# Reshaping a nanobody interface on ribosomal protein bS6

The surface this nanobody covered on bS6, a protein of the bacterial small ribosomal subunit, was a face of β-strands and a neighboring loop, with aliphatic and aromatic side chains lying among charged ones. No assay was involved: a structure prediction model supplied every structure and outcome described here.

Target sequence: MERRSNGMNKYESIFIINPELGEEKRKEVIDKIKAVITSSGGNLLGLDEWGVRRLAYPVKGCEEGYYCFLNLEAIPAVIESLERNYRTIEEIIKYLSVRIEERKPKPKKIKPKRYRPRIKQEYGNRRYESRRYERR

Starting nanobody: QVQLQESGGGLVQAGGSLRLSCAASGYTSSILTMGWYRQAPGKEREFVAAIDAQGDTNYADSVKGRFTISRDNAKNTVYLQMNSLKPEDTAVYYCAAEGIRSPGELYWGQGTQVTVSS

Predicted starting complex, target first:
């Protein structure tokens, strides 16, 4: 067996779904993205649904998004197909794919907490969006 | 790790213009979105403008039509062109970036002062 994958690279890919989408339609979007990867010859290593989180930058009309994080192995053509699908699916509001240099994948530094955080920085965690709409 | 460095702040008369720059270094391919927040004395830090990896932009209503965010990918630099400045735009402007592995969290620059005198 050849070394594993002529031209196969490791990628991290995130896509963020409109949080107003119902659970059933959200599952359809996620399942479509999985299918794009596998039907194009990619190897989906993992999918983490991080859930609804406040957007780091508000998008007009949306203060939150449903974050989905993927690990996969693929040739570059699969990533091109994946991102084409990200662009055409209305419910996906933001995305990014990054090639991972090896030897070891970078672990996630923190696990998303299911809460509505403030902007995390010098003046305190509790002041982000959850404070904004909660208190004034 | 991503590091951010702002420049371009200063003192300007109302009606004037400034251009802020934010240079990113480190693992810049992992940046999902970059943008600007500002904080006036005694106020909460507020969103100003952002640009994502696809080049899509978003603006706070208070700056829409006056400020323009843009990106030079070759230089890993984001710009904020601020026109028709008002005294209420006076603040420390912070560059911030969201990375792919830290959803909803921002890397921050040190900030640059913008002062608009009437």
């Amino acid at each position: 067996m050849e070394r594993r994958s002529n031209g196969m690279n490791k990628y991290e890919s995130i896509f963020i779904i409109n949080p107003e989408l119902g659970e059933e339609k959200r599952k359809e979007v996620i399942d479509k993205i999985k299918a794009v990867i596998t039907s194009s010859g990619g190897n989906l290593l993992g999918l983490d649904e991080w859930g609804v989180r406040r957007l780091a930058y508000p998008v007009k009309g949306c203060e939150e998004g449903y974050y989905c994080f993927l690990n996969l192995e693929a040739i570059p053509a699969v990533i091109e197909s994946l991102e084409r699908n990200y662009r055409t699916i209305e419910e996906i509001i933001k995305y990014l794919s990054v090639r991972i240099e090896e030897r070891k994948p970078k672990p996630k530094k923190i696990k998303p907490k299911r809460y509505r955080p403030r902007i995390k920085q010098e003046y305190g965690n509790r002041r982000y969006e959850s404070r904004r709409y909660e208190r004034r | 790790q991503v590091q951010l460095q702002e420049s371009g702040g200063g003192l300007v008369q109302a009606g004037g213009s400034l251009r802020l720059s934010c240079a990113a270094s480190g693992y810049t391919s992992s940046i999902l979105t970059m943008g600007w927040y500002r904080q006036a004395p005694g106020k909460e830090r507020e969103f100003v403008a952002a640009i994502d990896a696809q080049g899509d932009t978003n603006y706070a209503d208070s700056v829409k039509g006056r400020f323009t965010i843009s990106r030079d990918n070759a230089k890993n630099t984001v710009y904020l062109q601020m026109n028709s400045l008002k005294p209420e735009d006076t603040a420390v402007y912070y560059c911030a970036a969201e990375g792919i592995r830290s959803p909803g969290e921002l890397y921050w620059g040190q900030g640059t002062q913008v002062t608009v005198s009437s």

Residues are numbered sequentially along each chain, not by an antibody scheme. At the start, the nanobody's CDR1 and CDR2 met the strand bearing target K94, Y95 and L96, while CDR3 reached across target E12, I14, W50 and Y67. Framework and CDR residues together surrounded target A56 and Y57 in the loop. Each trial was compared with the parent sequence, meaning the best design up to that point.

## Trial 1: I31F

I31F, in CDR1, was computed to be neutral. Isoleucine had only grazed target L96, and the larger phenylalanine did no more. The pose shifted and binder S29 met target V98, but the parent sequence was kept.

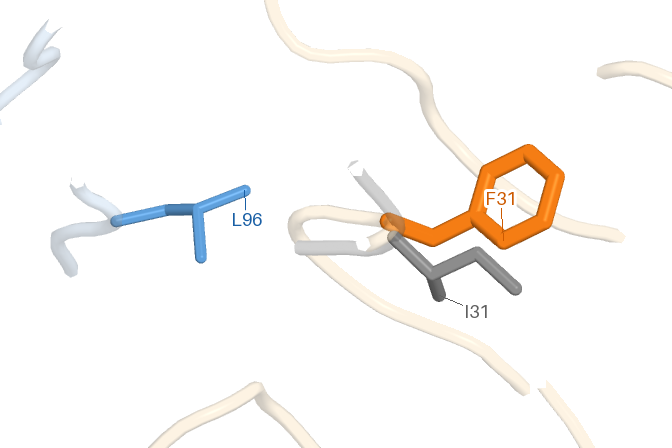
I31F beside target L96, with the old side chain gray, the new one orange and target residues blue. Only one of the repeated predictions is pictured each time, with dashes for its possible hydrogen bonds; the text goes by what most predictions agree on, which may be fewer bonds.

## Trial 2: S30D+R101V

The pair S30D+R101V was computed to be unfavorable and was dropped. Position 30 in CDR1 stayed at the fringe of target L96 and V98. In CDR3, arginine had lain against target E12 and F69 and formed a salt bridge with E12, which the short, uncharged valine could not do. Losing that charge pair was a plausible cause, though the added aspartate may have contributed.

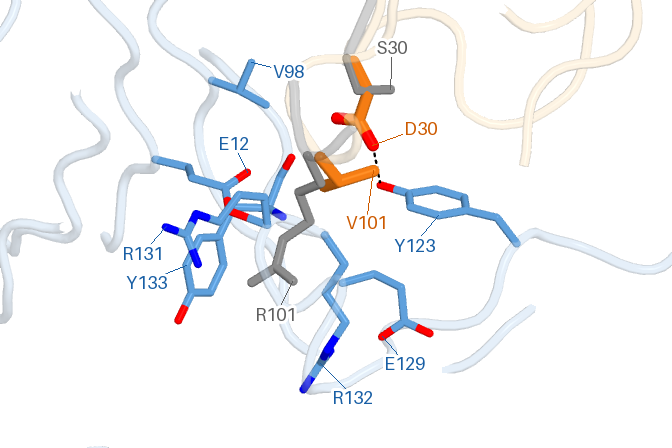
S30D+R101V, with target residues including E12, V98 and R131.

## Trial 3: S30G+G104P

S30G+G104P was computed to be favorable and became the parent sequence. Glycine in CDR1 had as little contact as serine. In CDR3, proline settled against target R54 and A56, which glycine had only skimmed, while binder E98 lost its hydrogen bond to target Y67 as the pose moved. Proline adds nonpolar surface and restricts the backbone, either of which might have helped, but neither substitution was tested alone.

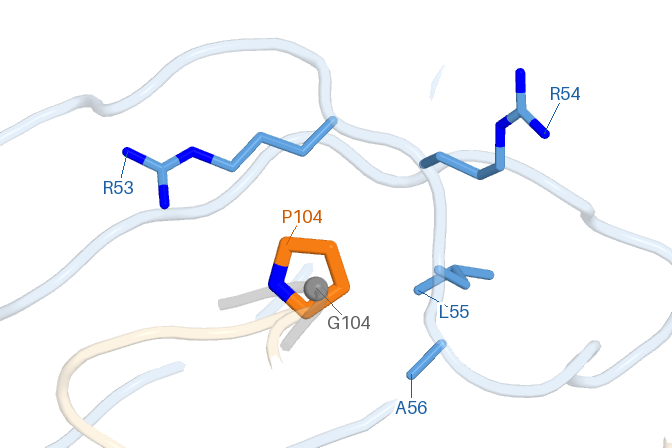
G104P beside target R53, R54, L55 and A56.

## Trial 4: Q54W+P103T

A strongly unfavorable result was computed for Q54W+P103T, which was discarded. In CDR2, tryptophan kept contact with target Y95 but lost the glutamine's hydrogen bond to its backbone. In CDR3, threonine still met target W50 and Y67 but gave up the proline's contact with I14 and its backbone hydrogen bond to R53. Binder P104 also left target R54 and A56, so damage in either loop was plausible.

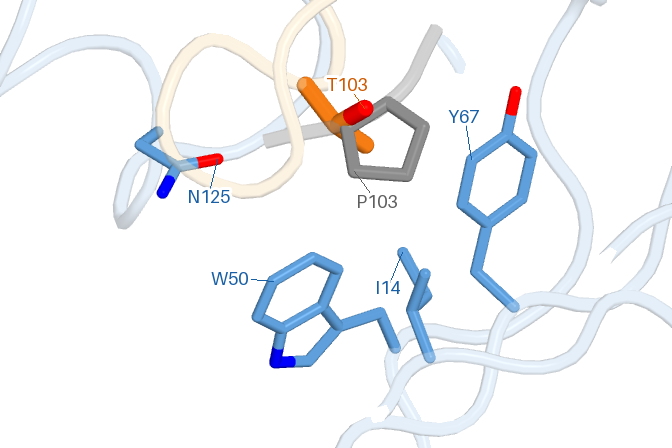
P103T near target I14, W50 and Y67.

## Trial 5: P103L

On its own, P103L in CDR3 was computed to be unfavorable, leaving the parent sequence in place. Leucine retained target Y67 but lost I14, W50 and the hydrogen bond to R53. Neighboring binder P104 again came away from target R54 and A56. Proline appeared to support this particular arrangement of CDR3.

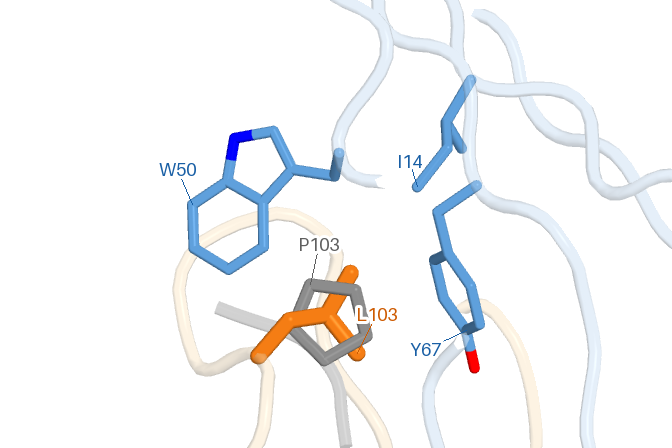
P103L with target I14, W50 and Y67.

## Trial 6: G30S+Q54L

G30S+Q54L was set aside after being computed to be very unfavorable. Serine in CDR1 remained peripheral. Leucine in CDR2 touched target Y95 but, lacking an amide, could not hydrogen-bond to its backbone. The shifted pose also lost the salt bridge from binder E98 to target K94. Both replacements of Q54 had now removed the same hydrogen bond, suggesting that it mattered, although each had a companion substitution.

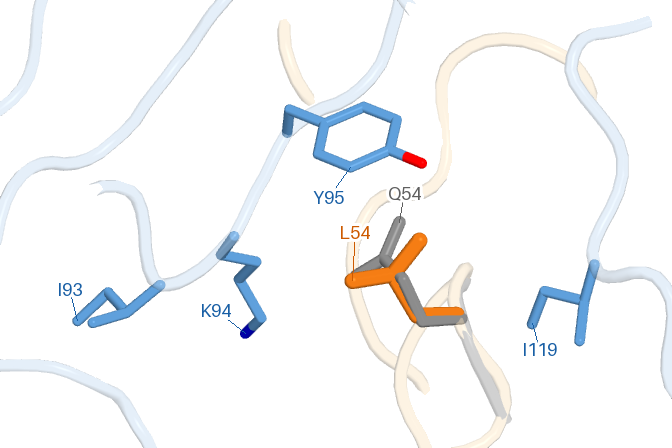
Q54L near target I93, K94 and Y95.

## Trial 7: D52Y+E98W

For D52Y+E98W, the computed outcome was strongly unfavorable, and the pair was not kept. In the parent sequence, D52 in CDR2 lay just within reach of target K94, while E98 in CDR3 formed a salt bridge with that lysine and rested against target A56. The variant could not be placed reliably, so its contacts were unknown. Replacing both acids near a lysine with bulky aromatics may have upset charge and fit.

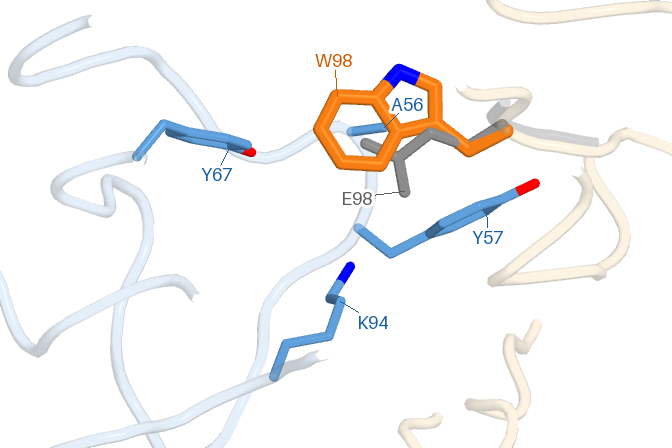
E98W laid onto the earlier pose, with target A56, Y57, Y67 and K94.

## Trial 8: A50L

A50L, in CDR2, was computed to be unfavorable and went no further. Alanine and leucine both lay against target Y57, so the contacts did not explain the result. The pose moved, perhaps because there was little room for a larger side chain.

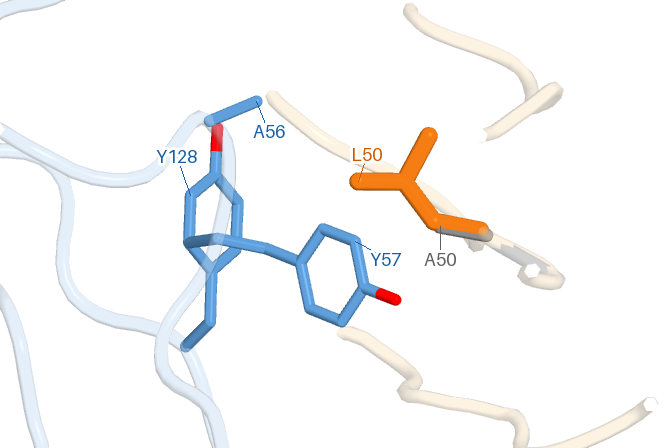
A50L near target A56 and Y57.

## Trial 9: R101N+P104H

Two CDR3 substitutions, R101N+P104H, were together computed to be unfavorable and were dropped. Neutral asparagine lost the salt bridge to target E12. Histidine leaned on target R53 instead of R54 and A56, and binder P103 lost its hydrogen bond to R53. The result again hinted that position 101 needed a positive charge, but removing the proline could also have been responsible.

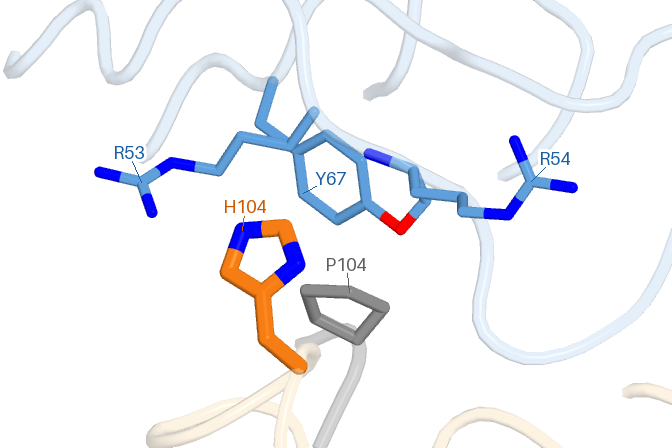
P104H with target R53, R54 and Y67.

## Trial 10: M34E

The computed effect of M34E, in CDR1, was neutral, and the parent sequence stood. Both side chains had only marginal contact with target Y57. This position usually points into a nanobody's core, so the result was weak evidence that the fold would tolerate a charge there.

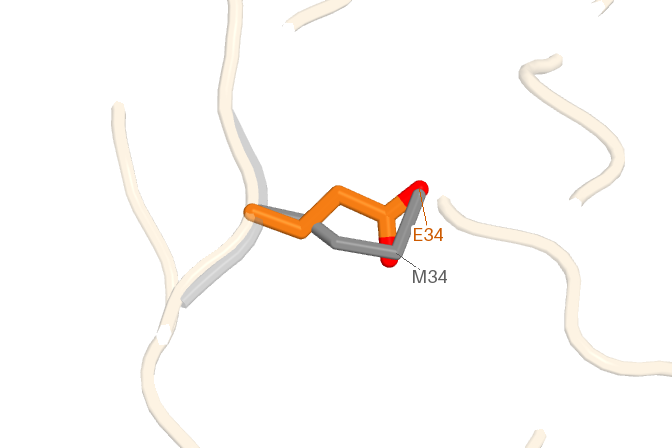
M34E, with no target residue close enough to be drawn.

## Trial 11: T33W

T33W, in CDR1, was computed to be favorable and was carried forward. Threonine had touched target Y57 and hydrogen-bonded to K94. Tryptophan gave up that bond but spread across both A56 and Y57, probably a better use of their nonpolar surface. As the pose adjusted, binder D52 replaced E98 as the salt-bridge partner of target K94, and E98 regained its hydrogen bond to target Y67. Binder P104 reached target W50, while P103 lost its bond to target R53.

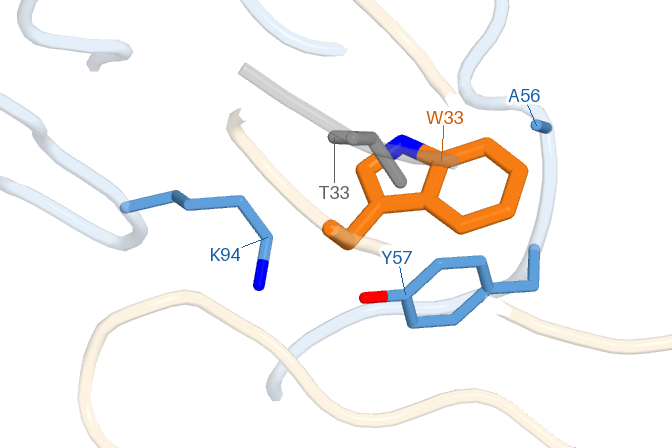
T33W with target A56, Y57 and K94.

## Trial 12: I100P+E105R

I100P+E105R, both in CDR3, was computed to be unfavorable and was not adopted. Isoleucine had covered the hydrophobic patch of target I14, L96 and V98, whereas proline made no lasting contact. Position 105 had no persistent contact with either charge. Withdrawal from the patch was the likelier cause, even though binder L32 picked up target I14 and L96.

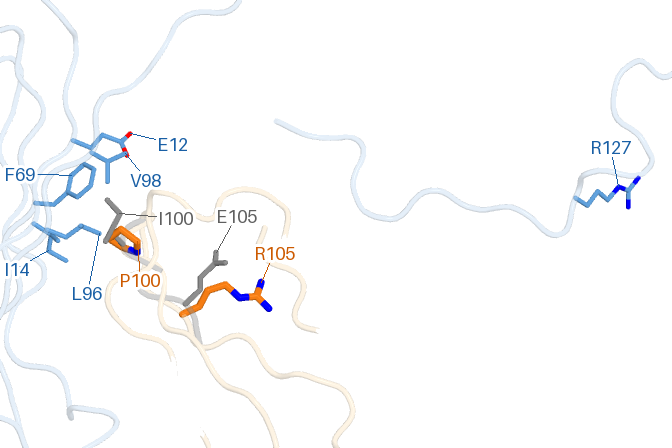
I100P+E105R, with target residues including I14, L96 and V98.

## Trial 13: W33T+I100V

Combining W33T+I100V was computed to be highly unfavorable, so the parent sequence stayed. Threonine in CDR1 recovered its hydrogen bond to target K94 but lost A56, undoing the favorable substitution of trial 11. The shorter valine in CDR3 held target I14 and L96 but no longer reached V98. Reduced nonpolar coverage at both sites may have accounted for the size of the drop.

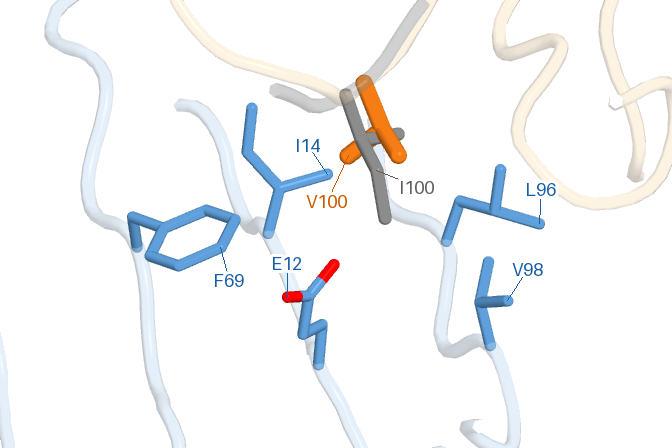
I100V among target E12, I14, F69, L96 and V98.

## Trial 14: L32F+N58G

An unfavorable outcome was computed for L32F+N58G, and it was discarded. In CDR1, leucine had rested on target K94, and phenylalanine extended to I14, I16, Y95 and L96 as well. However, glycine in CDR2 lost the asparagine's contact with target Y57, and binder I100 slipped off target V98. Either loss may have offset the ring's wider reach.

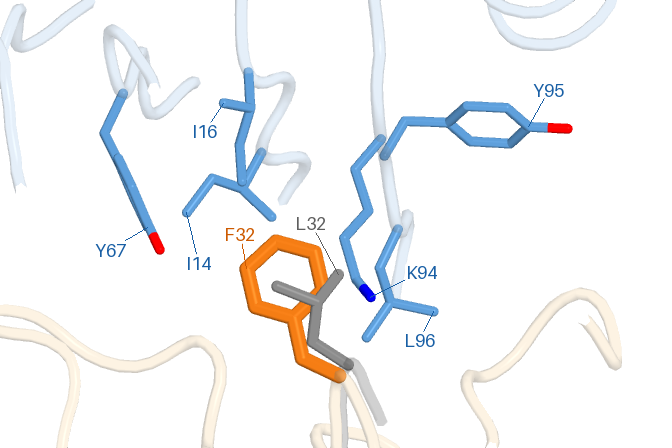
L32F with target I14, I16, K94, Y95 and L96.

## Trial 15: P103L

In the parent sequence carrying W33, P103L was computed to be neutral and was not retained. This CDR3 proline now only brushed target W50 and R53. Leucine made firmer contact with target W50 and Y67, while binder I100 lost target L96 and V98 and gained S13. Compared with trial 5, proline seemed to have less to lose, showing how a substitution's effect can depend on its background.

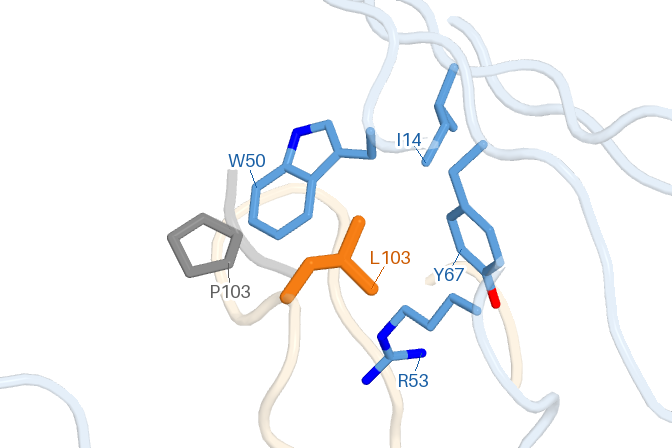
P103L near target I14, W50, R53 and Y67.

## Trial 16: G30N+L32F

The CDR1 pair G30N+L32F was computed to be markedly unfavorable and was dropped. Asparagine, like glycine, hardly engaged the target. Phenylalanine made the same broad contacts as in trial 14, and binder I100 again lost target V98. Hydrogen bonds from binder Y27 to target E12 and from binder E98 to target Y67 also disappeared. The ring may have crowded CDR3, or the loop may have needed glycine's flexibility.

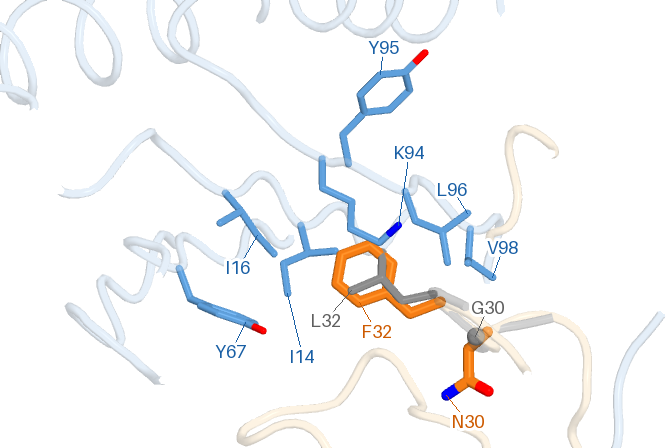
G30N+L32F, with target residues including I14, K94, L96 and V98.

## Trial 17: N58S+R101K+Y107F

N58S+R101K+Y107F was computed to be favorable and became the parent sequence. Serine in CDR2 preserved contact with target Y57. In CDR3, lysine kept the salt bridge to target E12 and also lay against that residue, while position 107 stayed away from the target. The pose shifted, bringing binder I100, P103 and L106 onto target S13, Y67 and A56, respectively, although I100 lost target V98. No single substitution could be credited.

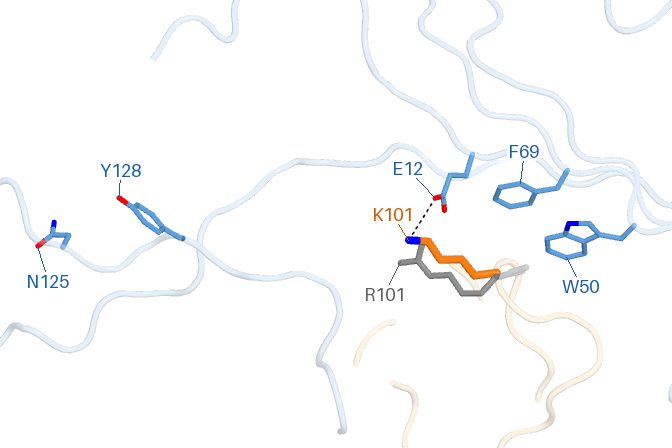
R101K with target residues including E12, W50 and F69.

## Trial 18: D52Q

D52Q, in CDR2, was computed to be strongly unfavorable and was not kept. Glutamine still touched target K94 but could not form the aspartate's salt bridge. The hydrogen bonds from binder Q54 to target Y95 and from binder E98 to target Y67 were lost too. The charge pair therefore seemed to steady the surrounding interface.

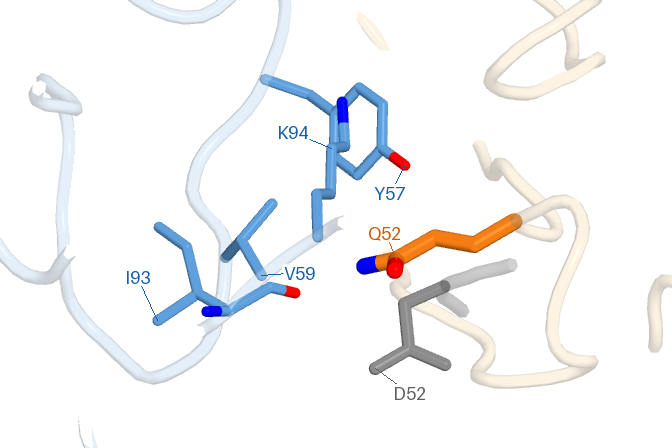
D52Q near target Y57, V59, I93 and K94.

## What the predictions favor on bS6

The best design came from trial 17 and carried S30G+T33W+N58S+R101K+G104P+Y107F. It was computed to be far more favorable than the start, with a confidently modelled interface.

Final nanobody: QVQLQESGGGLVQAGGSLRLSCAASGYTSGILWMGWYRQAPGKEREFVAAIDAQGDTSYADSVKGRFTISRDNAKNTVYLQMNSLKPEDTAVYYCAAEGIKSPPELFWGQGTQVTVSS

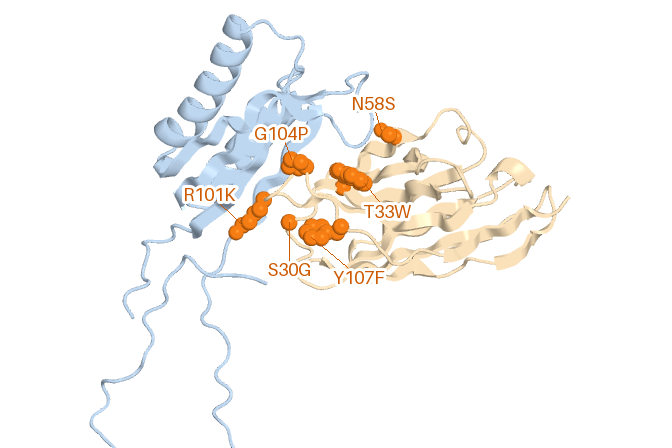
The final complex, with the target pale blue, the binder pale orange and side chains that differ from the start as orange spheres.

The predictions favored a broad aromatic side chain at binder position 33, covering target A56 and Y57, with small residues nearby at 50 and 58. On the strands, they favored isoleucine at binder position 100 against target I14 and L96. Around these nonpolar contacts, they favored an acid at 52 facing target K94, a positive charge at 101 facing target E12, and glutamine at 54 bonding to the backbone of target Y95. Binder E98 supplied a hydrogen bond to target Y67.

The evidence was firmest for W33, D52 and A50, which were each tested singly. G30 and P104 were favored as a pair, and the value of P103 depended on its background. The predictions argued against removing either salt bridge, enlarging binder A50, replacing Q54 with a hydrophobic residue or shortening I100. They also cautioned against seeking contacts for their own sake, since phenylalanine at binder position 32 touched more of the target, yet both designs containing it were computed to be unfavorable.